The surface this nanobody covers on a reactive intermediate/imine deaminase from Actinomycetes brings together both ends of the target chain, the tip of a helix and the loop that follows it. Hydrophobic side chains from neighbouring strands lie among polar ones, including a glutamate and an asparagine.

The target sequence is: MEKLTSNELPRPAGPYSHVVVANGFAFTAGFGPHDPVTGELPDGIEAQTEAVIRNVERALAAVNLDLSSVVKVTAHLADLADFAAYNRVYERMFPAPYPVRTTVGSQLSGFLVEIDVVAALPQ

The starting nanobody is: DVQLVESGGGLVQPGGSLRLSCAASGRTFSLRSYGWFRQAPGKEREFVVAINAKGKTKDAVSLEGRFTISRDNAKNTVYLQINSLRPEDTAVYYCASRFGNDLEIFDEDESWNYWGQGTLVTVSS

The two are predicted to dock like this:
Amino acid sequence: MEKLTSNELPRPAGPYSHVVVANGFAFTAGFGPHDPVTGELPDGIEAQTEAVIRNVERALAAVNLDLSSVVKVTAHLADLADFAAYNRVYERMFPAPYPVRTTVGSQLSGFLVEIDVVAALPQ
Amino acid sequence: DVQLVESGGGLVQPGGSLRLSCAASGRTFSLRSYGWFRQAPGKEREFVVAINAKGKTKDAVSLEGRFTISRDNAKNTVYLQINSLRPEDTAVYYCASRFGNDLEIFDEDESWNYWGQGTLVTVSS
Repeated sequence: MEKLTSNELPRPAGPYSHVVVANGFAFTAGFGPHDPVTGELPDGIEAQTEAVIRNVERALAAVNLDLSSVVKVTAHLADLADFAAYNRVYERMFPAPYPVRTTVGSQLSGFLVEIDVVAALPQ
Repeated sequence: DVQLVESGGGLVQPGGSLRLSCAASGRTFSLRSYGWFRQAPGKEREFVVAINAKGKTKDAVSLEGRFTISRDNAKNTVYLQINSLRPEDTAVYYCASRFGNDLEIFDEDESWNYWGQGTLVTVSS
């Protein structure tokens, strides 16, 4: 089991790792839409969804994986009324065939969307 | 969960060549970076050469290109080819592994997570 942080991601806001590799999988932290250098948030759900997925991509890249390796997605929206707009960006950025997904409404601290993923290692 | 086992060390003549092997366990081989370090008697461990998961390499400048790293994803094995051996190349050679592709920090011992037990190369004088 290996627990990793990456300088290419937003600094952890608490005591957690960006990626954990265990038992044939890579598990990511939940990422908000924060810019990895400035910490700034883009405006609106579509820009924030793209920024979140880019942070997920950066986490996967730390272990040389990409979105095509993702098997499970957990998404949290501050407001489920945003589902259609979030889903439009998600469909554009994730390659088919798609991973399993759960999307739920959640109280989020100052942003509109948070995503974590599980990816499968090759073999 | 990565174990690294070096082999191929031994006694060699000056000017000769030697290939060391590092067998890596686990299912992350193709996703990792690998490096070779060495420690001569009475000296600190020093960086020799490394290769990232994308195939890019970094060499220690002082070794003048005599040391070549390669990897074989089918065999989960990393190699060190040593040419034009000199008595000062006598050392224990260690294989190391990490995630990450940033060549800039590969010469720092503390940046590597997994280490083998080493294999001794002795170059006769």

Nothing here is measured: the structures are predictions, and each effect on binding is a computational judgement of the modelled interface. Residues are numbered sequentially along each chain, without an antibody scheme. Every mutant is made from the best design so far and compared with it, and only improvements are kept.

G100R, in the binder's CDR3, yields a far looser binder in the prediction. The glycine only grazes the target's A62, and with arginine there the nanobody has no reliable placement. There may be no room for a side chain so close to the helix.

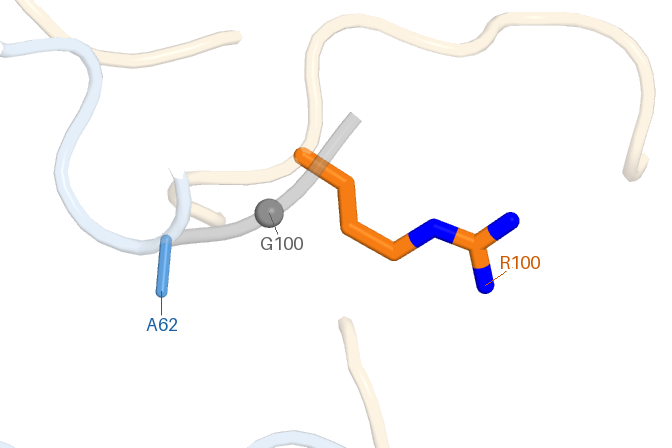
G100R beside target A62, with the old side chain in gray, the new one in orange and the target in blue. Only one of the repeated predictions is pictured each time, with dashes for its possible hydrogen bonds; the text goes by what most predictions agree on, which may be fewer bonds.

With F99V and N113L together in CDR3, the predicted hold on the target stays about the same. F99 rests against the target's E2, L4, V21 and V63, while valine loses L4 and adds a backbone hydrogen bond to E2. L113 packs against that same glutamate, which asparagine hardly reaches. A gain at one position may offset a loss at the other.

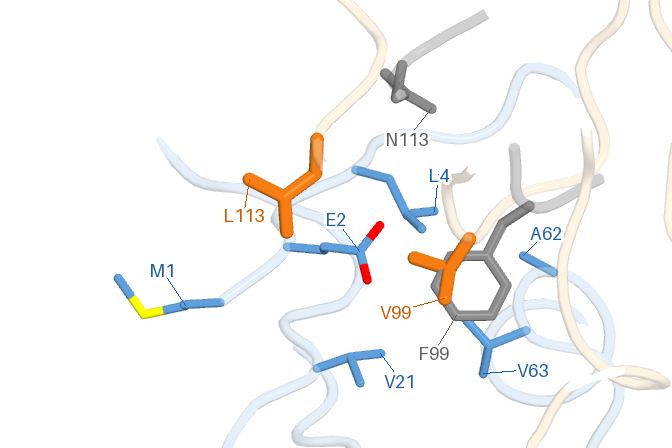
F99V and N113L with target E2, L4, V21 and V63.

If the binder is given F99V and G100A, it is expected to bind far worse. No convincing complex replaces the old contacts. Since F99V is tolerated alongside N113L, suspicion falls on the alanine, although this pair does not isolate it.

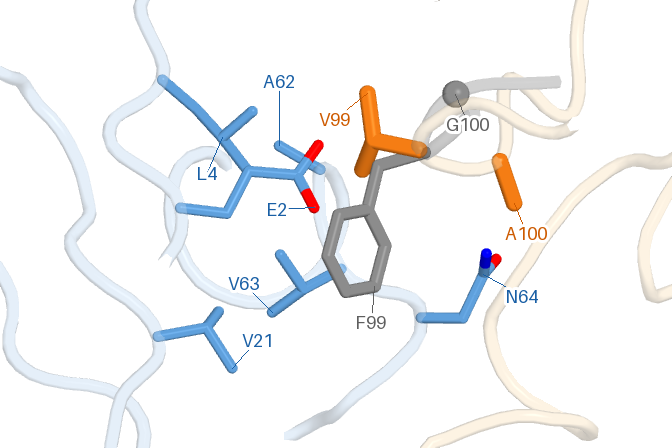
F99V and G100A overlaid on the earlier pose, near target L4, V21, A62 and V63.

Should the binder carry R32T in CDR1 and Y114F in CDR3, its predicted affinity falls sharply. R32 forms a salt bridge with the target's E2, and Y114 leans on the same residue. The mutant has no dependable pose. Losing the positive charge is a plausible cause, but the missing tyrosine hydroxyl could matter too.

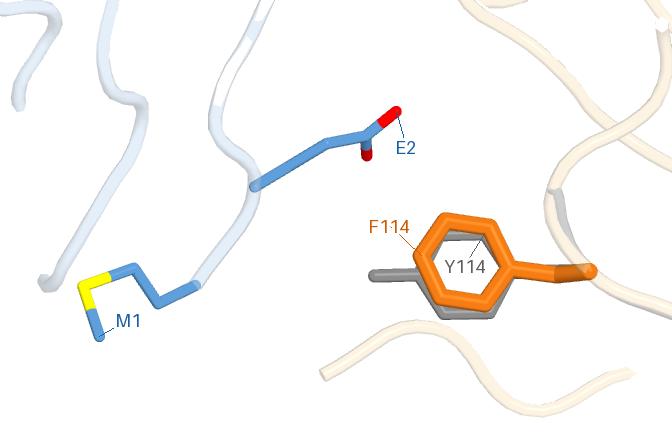
Y114F overlaid on the earlier pose, beside target M1 and E2.

N101D, in CDR3, gives a tighter predicted binder and becomes the best design so far. Aspartate keeps the hydrogen bond to the target's N64, and the binder's K54 now bonds to N64 as well. The new negative charge may help draw that lysine into place.

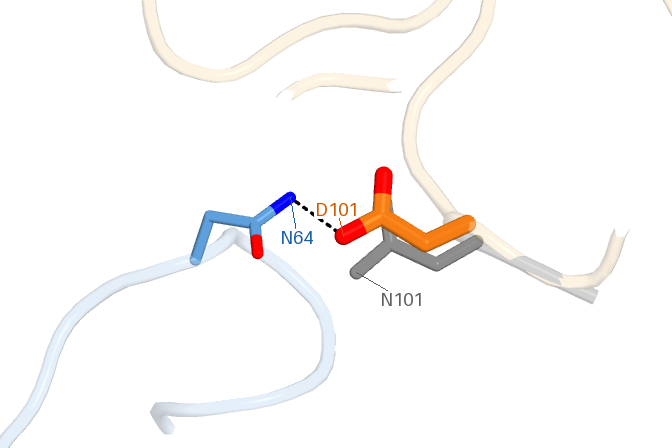
N101D beside target N64.

With K54Y in CDR2, the modelled hold loosens greatly. The lysine's hydrogen bond to target N64 goes, and the nanobody's position becomes uncertain. A bulky, neutral ring seems a poor stand-in for a flexible amine here.

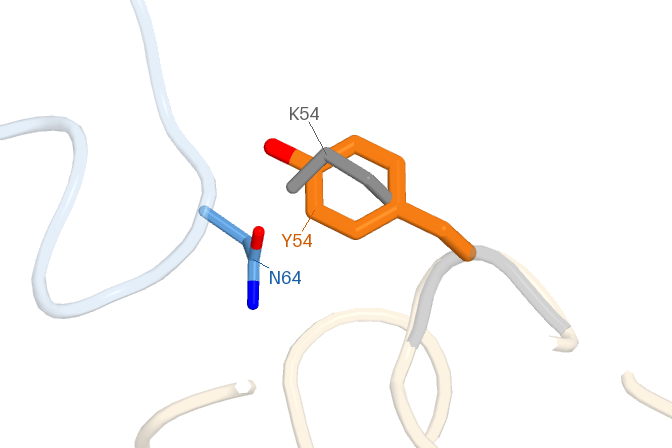
K54Y overlaid on the earlier pose, beside target N64.

Given R27M in CDR1, the nanobody is expected to bind about as well as before. Arginine lies against the target's G24, whereas methionine settles on P122 and Q123 at its C terminus. Elsewhere the binder's F99 and N113 gain contacts while D1 and L31 lose some. A positive charge at position 27 looks dispensable.

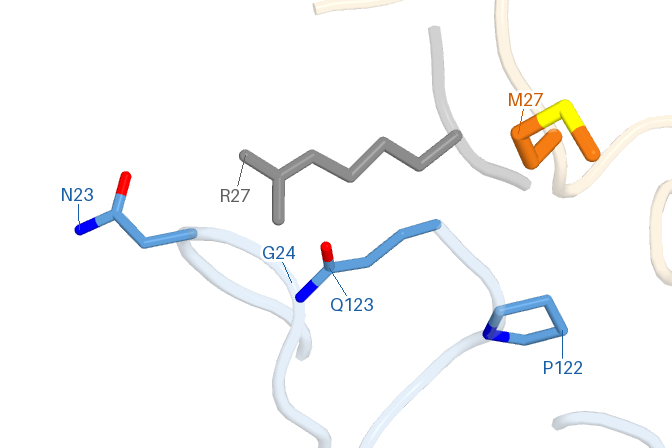
R27M among target G24, P122 and Q123.

Should the binder carry R27I instead, its computed affinity falls. Isoleucine trades the target's G24 for Q123 but misses P122, with broadly similar shifts elsewhere. A shorter, branched side chain may reach this tail less comfortably than methionine does.

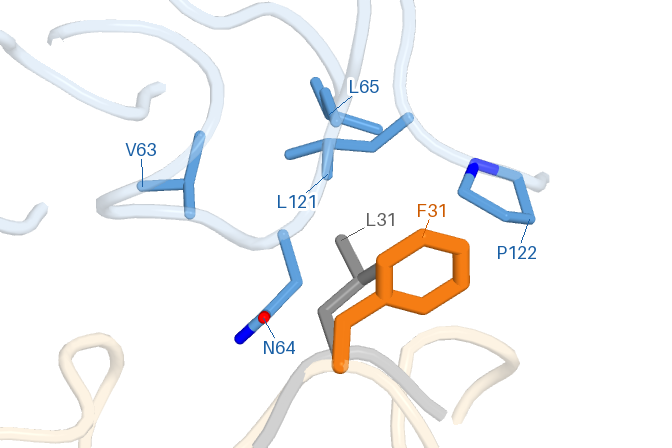
L31F among target N64, L65, L121 and P122.

The comparison at position 27 continues after a look at L31F, which comes between the two in sequence. This CDR1 substitution is predicted to weaken binding greatly. Leucine nestles against the target's N64, L65 and P122 and bonds to N64 through its backbone, while phenylalanine leaves no trustworthy pose. The ring may be too bulky for that space.

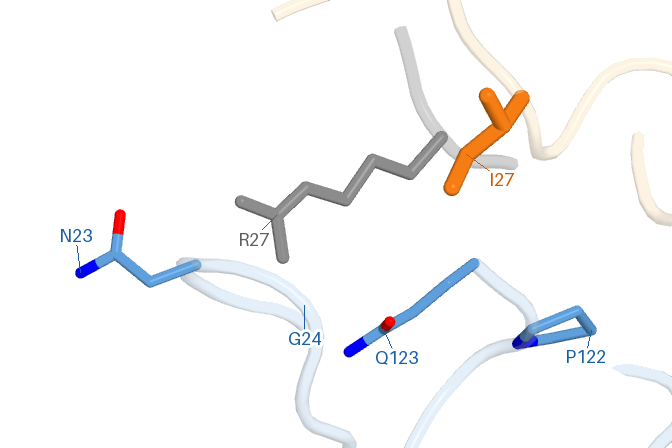
R27I among target G24, P122 and Q123.

Provided N113V is present in CDR3, the predicted hold tightens, and this substitution joins N101D in the best design so far. Valine packs against the target's E2, probably suiting the nonpolar stem of the glutamate better than asparagine, which only brushes it. The binder's F99 gains a backbone hydrogen bond to E2 and R27 engages target Q123, while D1 lets go of target M1 and L31 of target L65.

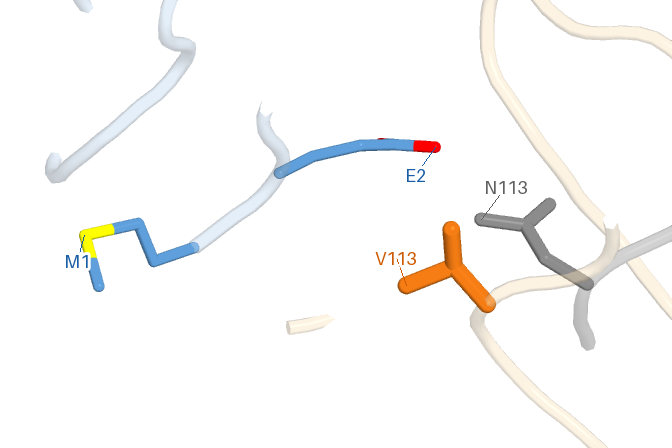
N113V beside target M1 and E2.

If the binder is given E108Q and D109E, it is expected to bind much the same. Neither CDR3 position makes lasting contact with the target before or after, which fits the result.

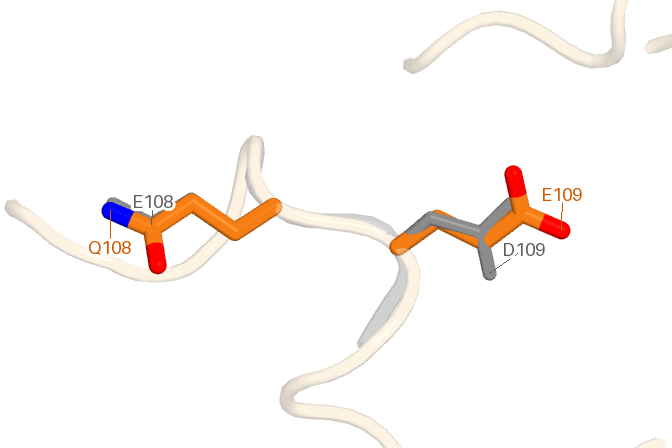
E108Q and D109E, with no target residue near enough to draw.

Should the binder carry L31Y and D101L, its predicted affinity drops steeply. Tyrosine touches the target's N64, L65 and P122 but loses the backbone hydrogen bond to N64. L101 cannot replace aspartate's bond to N64 and merely skims target A61 and A62. New bonds from binder S30 to target N64 and from binder D102 to target N7 evidently do not compensate, and either substitution could be responsible.

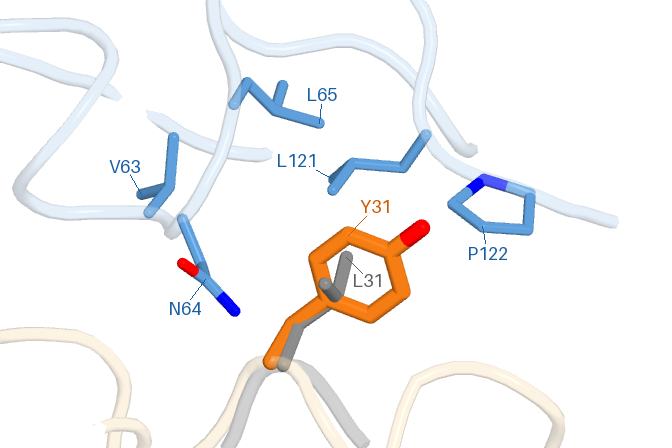
L31Y among target N64, L65 and P122.

R27I, applied now that V113 is in place, yields a looser binder in the model. Arginine here lies along the target's Q123 and hydrogen bonds to its backbone, whereas isoleucine scarcely reaches P122 and Q123. The binder's D1 regains its bond to target M1, but reach again seems to matter at position 27.

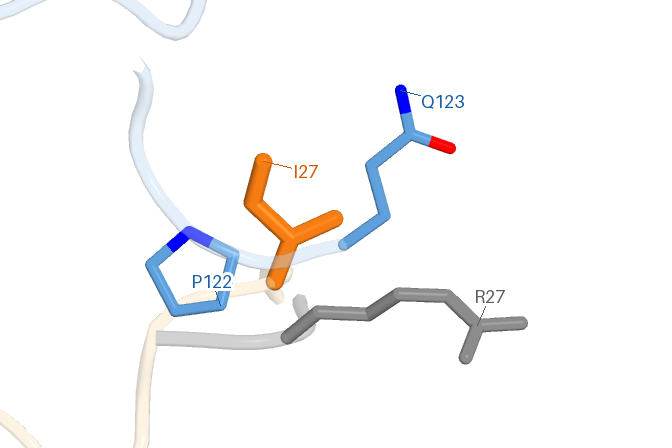
R27I beside target P122 and Q123.

With D101N and D109E, the computed hold tightens, making this the best design so far. The restored asparagine bonds to both the target's N64 and the backbone of A61, plausibly because an amide can donate a hydrogen bond where aspartate cannot. Binder D102 picks up target N7, while K54 releases N64. E109 makes no steady contact, so position 101 is the likelier contributor, though it is not isolated. The contacts do not fully explain why aspartate was favored earlier.

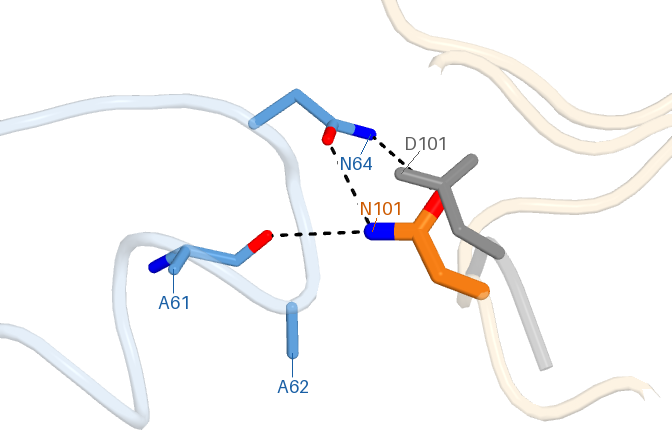
D101N beside target A61, A62 and N64.

Given L31A, the nanobody is predicted to bind far worse. Alanine still touches the target's N64 but loses the backbone bond to it and the packing against P122. The binder's N101 also loses its hydrogen bonds and F99 slips off target L121, suggesting that leucine braces the wider interface.

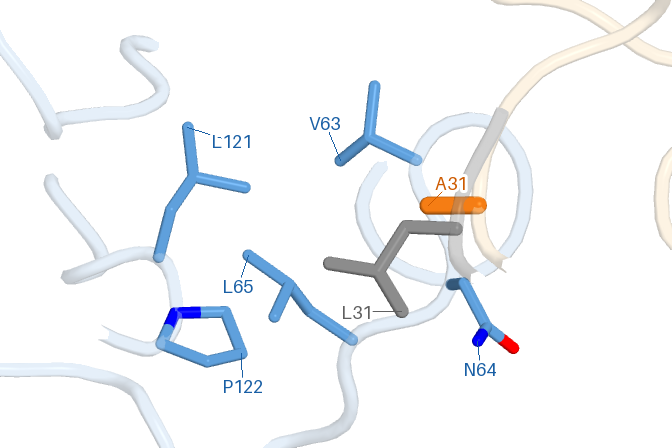
L31A among target N64, L121 and P122.

Should the binder carry F99L, its modelled affinity falls a long way. Leucine keeps the target's E2, V21 and V63 but no longer reaches L4 or L121. The ring probably fills this hydrophobic patch better, although the even result for F99V with N113L suggests that the cost of a smaller residue depends on its surroundings.

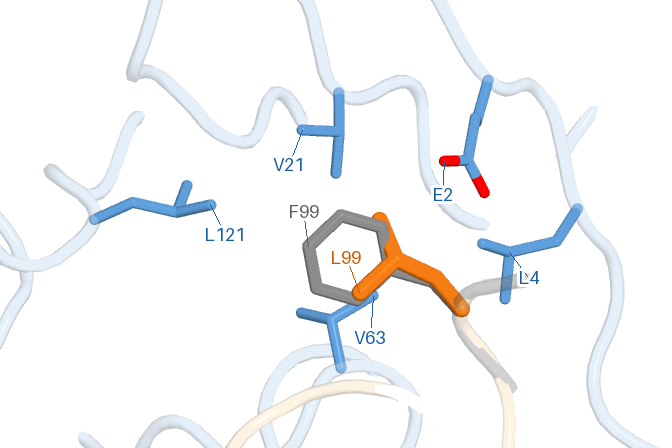
F99L against target E2, L4, V21, V63 and L121.

L31M yields a looser predicted binder. Methionine keeps all of leucine's contacts and adds the target's L65 and L121, so the contacts do not explain the decline. Ordering a more flexible side chain may carry a cost.

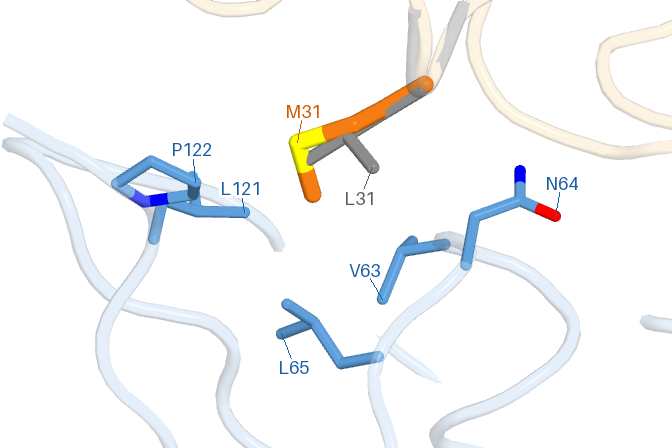
L31M among target N64, L65, L121 and P122.

With R98Y in CDR3, the hold is predicted to loosen severely. Arginine only grazes the target's E2 and L4, yet the mutant cannot be placed with confidence. Such light contact hardly accounts for that, and R98 may instead support the shape of the loop.

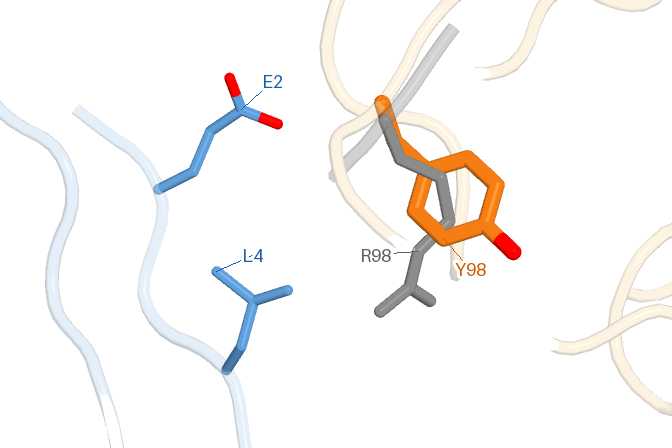
R98Y near target E2 and L4.

The best design overall carries D109E and N113V, with position 101 back at its original asparagine. It has a confidently modelled interface and is predicted to bind far better than the starting nanobody.

Its sequence is: DVQLVESGGGLVQPGGSLRLSCAASGRTFSLRSYGWFRQAPGKEREFVVAINAKGKTKDAVSLEGRFTISRDNAKNTVYLQINSLRPEDTAVYYCASRFGNDLEIFDEEESWVYWGQGTLVTVSS

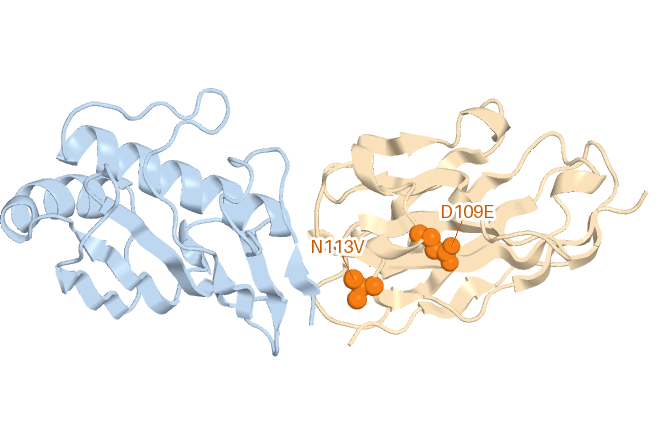
The final complex, with the target in pale blue, the binder in pale orange and the side chains changed by D109E and N113V as orange spheres.

The predictions favor a binder that covers the target's L4, V21, V63 and L121 with phenylalanine at position 99, and surrounds target E2 with a positive charge at 32 and a compact hydrophobic residue such as valine at 113. Around target N64, they favor leucine at 31 and a hydrogen-bonding side chain at 101, asparagine in the final setting. Glycine at 100 lets the backbone bond to target A62, and a long, flexible residue at 27 suits the target's tail.

They argue against a side chain at 100, isoleucine at 27, tyrosine at 54 or 98, and smaller, aromatic or more flexible replacements for L31. Positions 108 and 109, which make no steady contact, appear to tolerate conservative changes.